Designing a minibinder against a YlxP-like protein from Lentisphaerota

A methionine, the very first residue of the target chain, marks one end of the binding site on this YlxP-like protein from Lentisphaerota. From there the site runs across strands rich in valine and alanine to a rim of acidic residues. The binder is a three-helix protein of 71 residues. All complex structures and binding outcomes here are computed, not measured.

Target sequence: MIVGILTLELDIPQAYSLKDKRMVLNRVRDRLRQKFNVAVAEVGENDVWNAATVGVVTVSNEQRHANRMLSTVVAYVETLRDCTVADVAMEFL

Starting binder: QLEALREFLERYNRRYASGGARARRSIRRILRVLLEHLEEAEPRFARQFGADSPEVAAVRELAREVRELLA

At the start, binder helix 1 lays F8 against target I5, E91 and L93. Helix 2 crosses the strands, from target D47 and E45 to V59 and N61, and helix 3 rests on target M1. Every edit is made in the binder, on the best design so far, and is judged against that design.

Trial 1 is R44W, in helix 2, where the arginine only grazes target N37 and V59. The calculation disfavors it. The tryptophan finds no stable contact, so the edit probably exposes a large ring for no return.

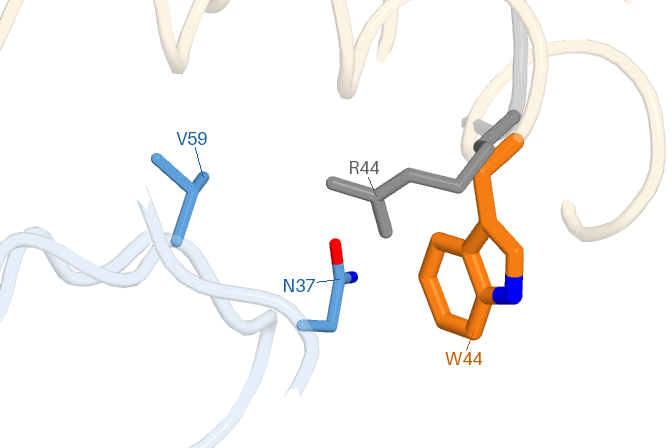
R44W beside target N37 and V59, with the old side chain in gray, the new one in orange and target residues in blue. Throughout, dashed lines are the polar contacts of just the one model drawn; some don't hold up in repeat predictions, and the text doesn't count them.

Trial 2 makes F49L, late in helix 2, replacing a ring that lies against target N61. Predicted binding is weaker. The variant cannot be placed on the target with confidence, so it is only a guess that leucine is too small to cover this edge.

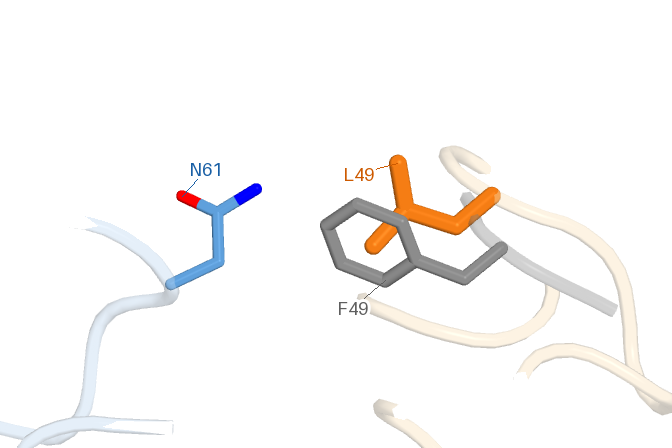
F49L with target N61.

In trial 3 the edit is H37Y. This helix 2 histidine sits among target N37, V38, A39, V57, T58 and V59, and hydrogen bonds to the V59 backbone. The variant scores below the starting design. Tyrosine keeps the hydrogen bond but loses N37 and V57, while binder F45 and F49 come away from the target. The larger ring may lift the end of the helix.

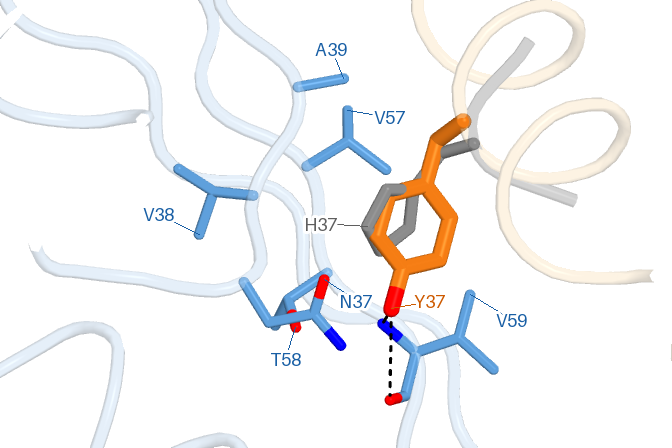
H37Y among target N37, V38, A39, V57, T58 and V59.

Trial 4, E40R, reverses the charge of a helix 2 residue that only brushes target R33. The edit is expected to enhance affinity and is carried forward. The arginine hydrogen bonds to the backbone of target V38, and binder R29 gains packing against target E45. These gains seem to outweigh having a positive charge near R33.

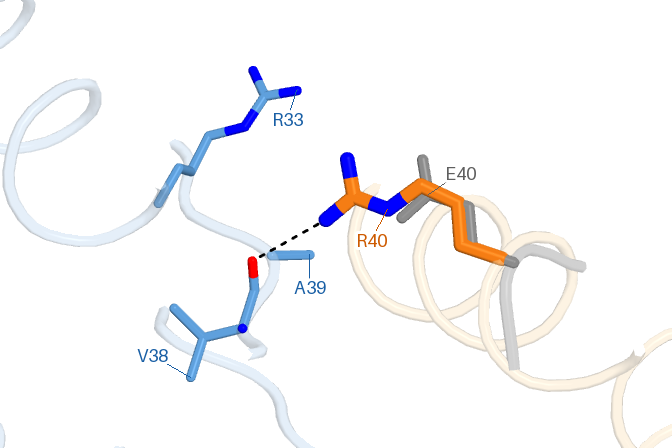
E40R with target R33, V38 and A39.

Trial 5 brings Y16Q to helix 1, where the tyrosine now lies on target T7, E9 and A89 and hydrogen bonds to D87. Predicted binding is much weaker. Glutamine holds no lasting contact, and the salt bridge from binder R15 to target D87 disappears. A flat ring probably covers this strand surface better than a flexible side chain.

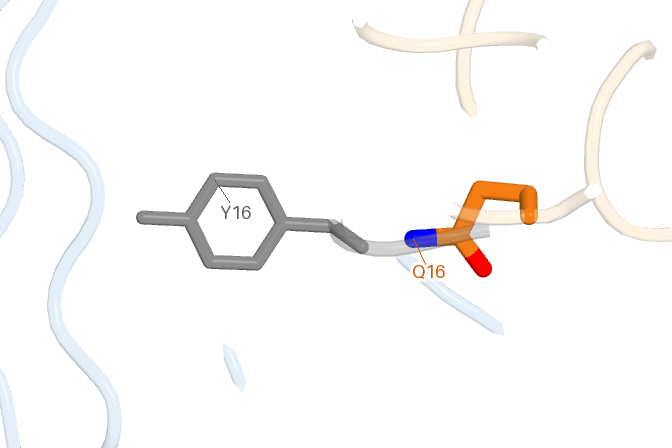
Y16Q, with the old binder laid onto the new pose and no target residue near enough to draw.

Trial 6 combines R11L and V33I. R11, in helix 1, forms a salt bridge with target E91, and V33, in helix 2, rests on target A39, A41 and V57. The predicted effect is negative. Leucine hardly reaches E91, while isoleucine keeps the valine's partners and adds target V40. The lost charge pair is a plausible cost, though the two edits cannot be separated.

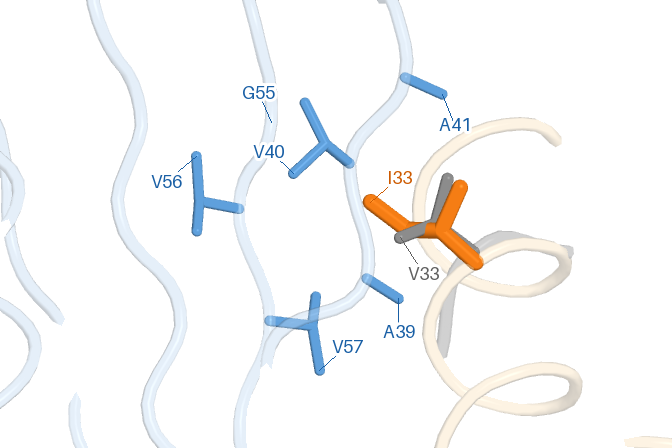
V33I with target A39, V40, A41, G55, V56 and V57.

Trial 7 changes the same partner of target E91 on its own, with R11H. This is expected to reduce affinity. Histidine makes only faint contact with E91, and binder R25 loses its salt bridge to target E45. Shorter and mostly uncharged, histidine is probably a poor stand-in for arginine here.

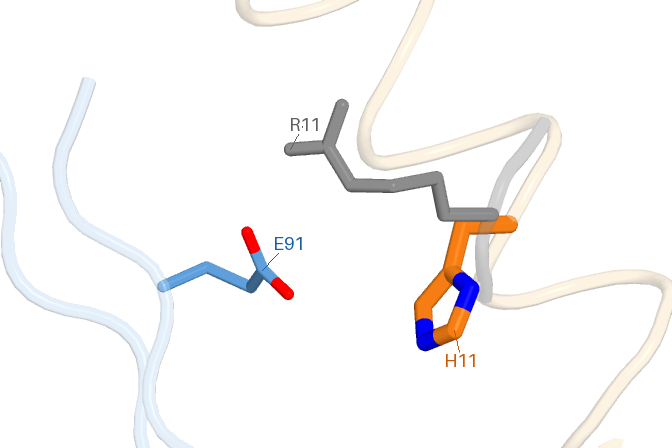
R11H with target E91.

Trial 8 pairs R29I with R44L, both in helix 2. R29 lies along target V43 and E45, with a salt bridge to E45 and a hydrogen bond to the G44 backbone. R44 by now hydrogen bonds to the backbone of target V59. The pair is disfavored by the calculation. Isoleucine retains only V43, and leucine has no consistent partner. Neither can form a side-chain hydrogen bond, so either could be responsible.

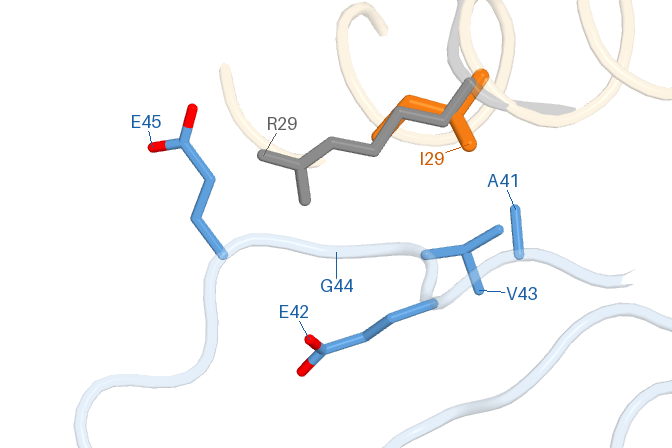
R29I with target A41, E42, V43, G44 and E45.

Trial 9 is R29N alone, at the arginine that engages target V43, G44 and E45. It scores below the best design so far. Asparagine trades those contacts for a hydrogen bond to the backbone of target E42. Polarity alone seems insufficient, and this acidic loop likely suits arginine's length and charge.

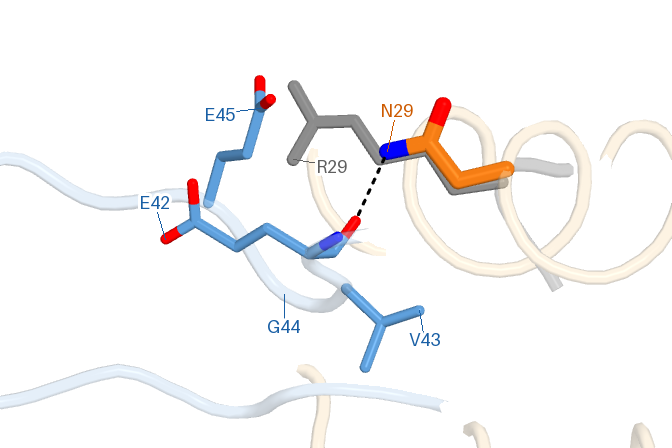
R29N with target E42, V43, G44 and E45.

Trial 10 makes R22L, early in helix 2, where the arginine currently just skims target E45. The predicted effect is negative. Leucine does settle against E45, but binder R25 stops packing there and binder Y16 loses target E9. A positive charge may be useful near this loop even without close contact.

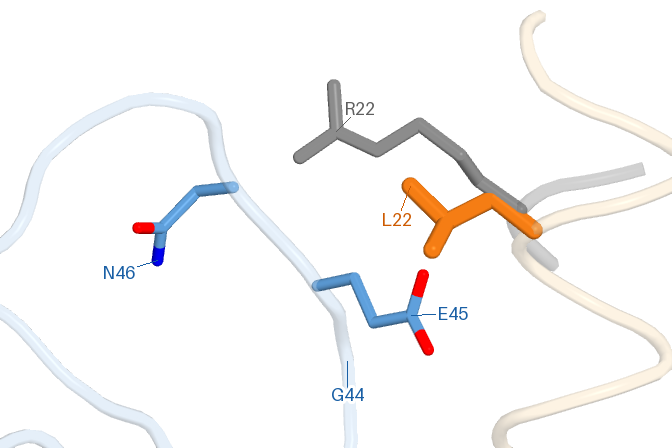
R22L with target G44, E45 and N46.

Trial 11 moves to helix 3 with L62S, at a leucine that presses against target M1. Predicted binding is weaker. Serine scarcely meets the methionine, binder A58 loses it too, and binder L5 leaves target L93. A small polar residue probably leaves this hydrophobic corner underfilled.

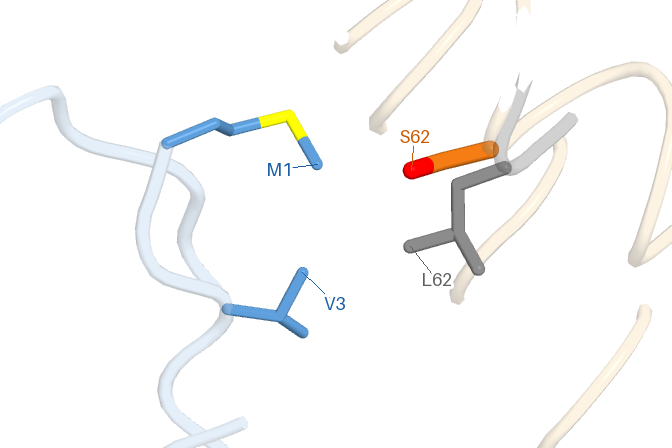
L62S with target M1 and V3.

Trial 12 joins R22N and R44L, replacing the arginine that skims target E45 and the one bonded to the target V59 backbone. The calculation disfavors the combination. Asparagine stays at the fringe of E45, leucine again finds no partner, and binder R25 and R29 lose their packing on E45. Removing either positive side chain could account for the result.

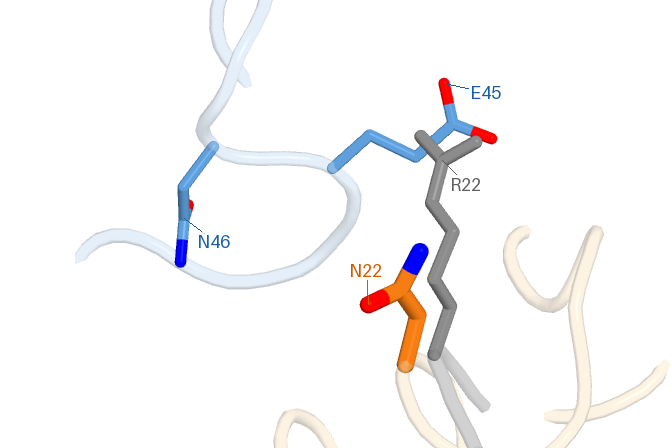
R22N with target E45 and N46.

In trial 13, V33Y replaces the valine seated on target A39, A41 and V57. The variant scores far below the best design so far. No reliable binding arrangement emerges. The helix lies close to the strands here, and a tyrosine ring probably has no room.

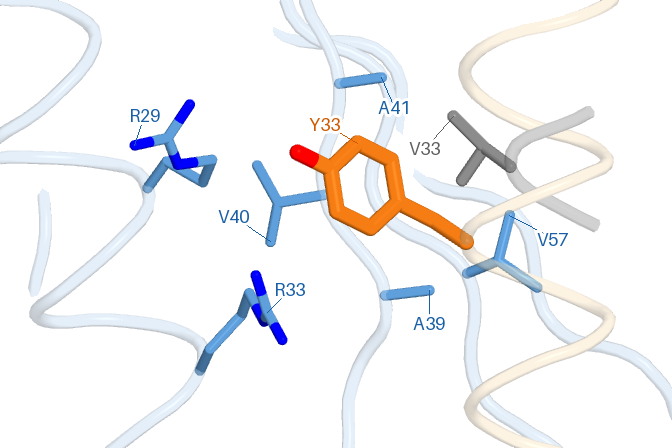
V33Y with target R29, R33, A39, V40, A41 and V57.

Trial 14 is L34I, at the next position of helix 2, where leucine contacts target V3. Predicted binding is much stronger, and the edit is kept. Isoleucine lies on target I5 and V57 instead. Elsewhere, binder Y16 gains target T53, E36 gains target A39, and H37 bonds to the target N37 backbone. Branching nearer the backbone may fit these hydrophobic strands better and let the binder settle.

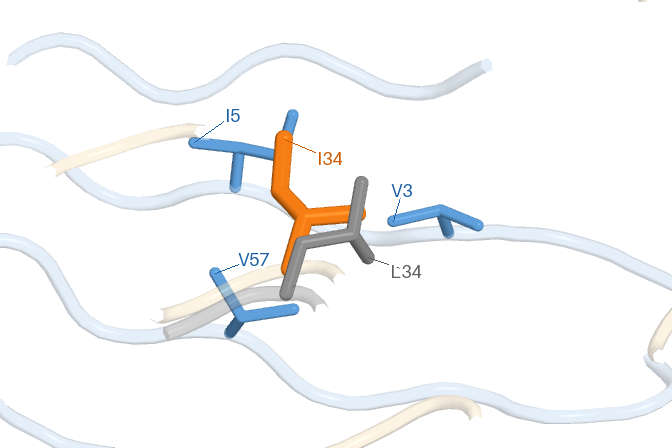
L34I with target V3, I5 and V57.

Trial 15 makes Y16H, with the tyrosine now covering target T7, E9 and T53. The edit is expected to reduce affinity sharply. Histidine only grazes E9 and T53, and farther off binder H37 loses a hydrogen bond to target N37 and F45 loses target N61. The smaller ring may fall short while the binder sits in this position.

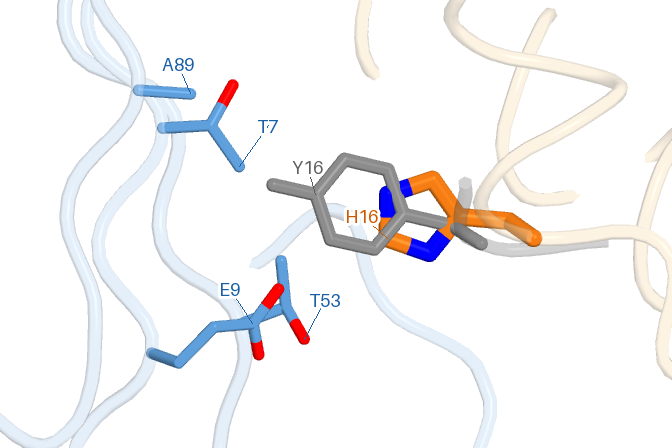
Y16H with target T7, E9, T53 and A89.

Trial 16 combines Y16H with H37G. Y16 covers target T7, E9 and T53, while H37 lies against target N37 to A39 and V57 to V59, hydrogen bonding to N37 and V59. The calculation favors the pair, which becomes the best design so far. H16 now hydrogen bonds to E9 and rests on T53. Glycine makes almost no contact, binder V33 gains target V40, and binder I34 and R40 let go of target V57 and V38.

Since Y16H alone is strongly disfavored, H37G makes the difference between these two variants, although it is never tried with Y16. Removing the side chain may let the binder reseat so that H16 reaches E9. The contacts alone do not explain the gain.

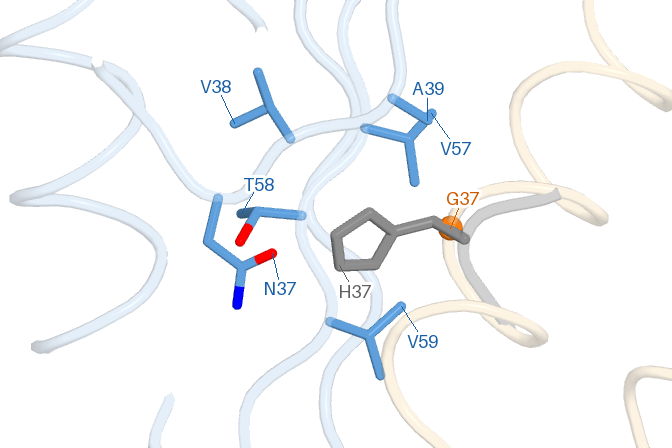
H37G with target N37, V38, A39, V57, T58 and V59.

Trial 17 makes R11K and L38A. R11 pairs with target E91, and L38, in helix 2, leans on target V59. Predicted binding is essentially unchanged, and the edits are not kept. Lysine preserves the salt bridge, consistent with a need for length and positive charge. Alanine nearly loses V59, so either that contact is dispensable or other changes offset it.

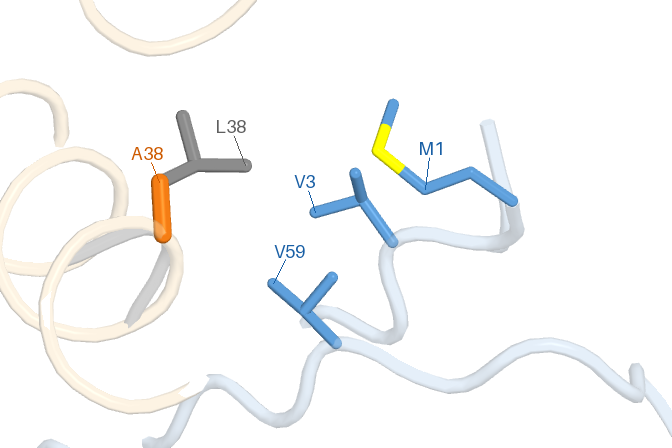
L38A with target M1, V3 and V59.

Trial 18 is A41L with R44F, in helix 2. Binder A41 sits against target V59, and R44 bonds to that valine's backbone. The predicted effect is strongly negative. Both new side chains reach target N37 and leucine keeps V59, but the backbone bond is gone, and binder R22 and R25 lose packing on target E45. Added bulk may tilt the helix, though neither edit can be singled out.

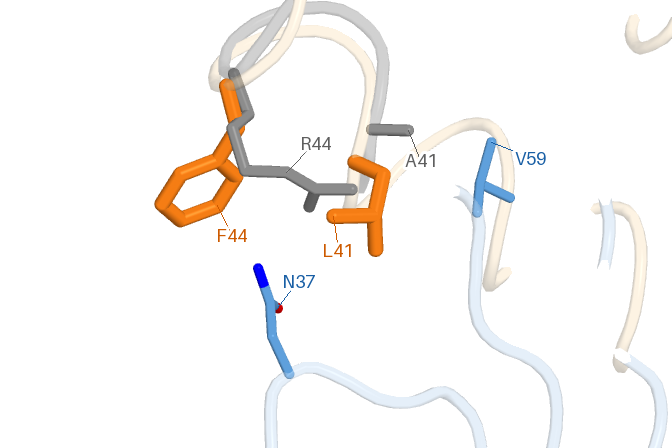
A41L and R44F with target N37 and V59.

The best design overall comes from trial 16 and carries Y16H, L34I, H37G and E40R. It scores far above the start, and its interface is predicted with confidence.

Final binder: QLEALREFLERYNRRHASGGARARRSIRRILRVILEGLERAEPRFARQFGADSPEVAAVRELAREVRELLA

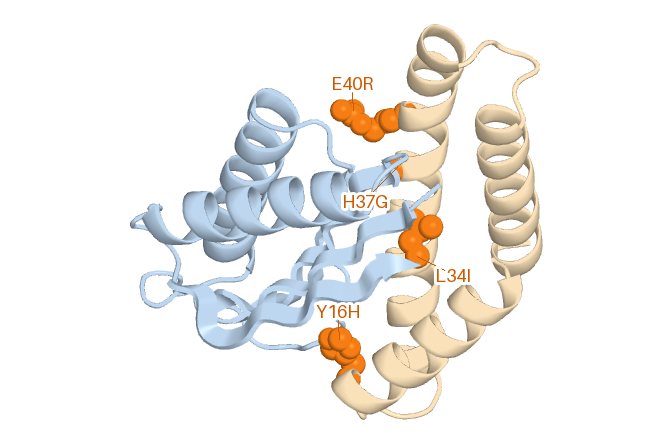
The final complex, with the target in pale blue, the binder in pale orange and side chains that differ from the start as orange spheres.

The predictions favor compact hydrophobic side chains over the target's strands: valine at binder position 33 on target A39, A41 and V57, and isoleucine at 34 on target I5. At the edge, they prefer binder L62 against target M1 and F49 against target N61. Position 16 appears to need a ring near target E9 and T53, with histidine favored only alongside glycine at 37.

Around the rim, the predictions favor long, positive side chains: arginine or probably lysine at binder position 11 for target E91, and arginine at 22 and 29 for the loop bearing target E45 and D47. Arginines at 40 and 44 offer hydrogen bonds to target N37 and the V59 backbone. The changes to avoid, by these calculations, are tyrosine at 33 or 37, glutamine at 16, hydrophobic residues at 44, and neutral replacements for the arginines facing the acidic rim.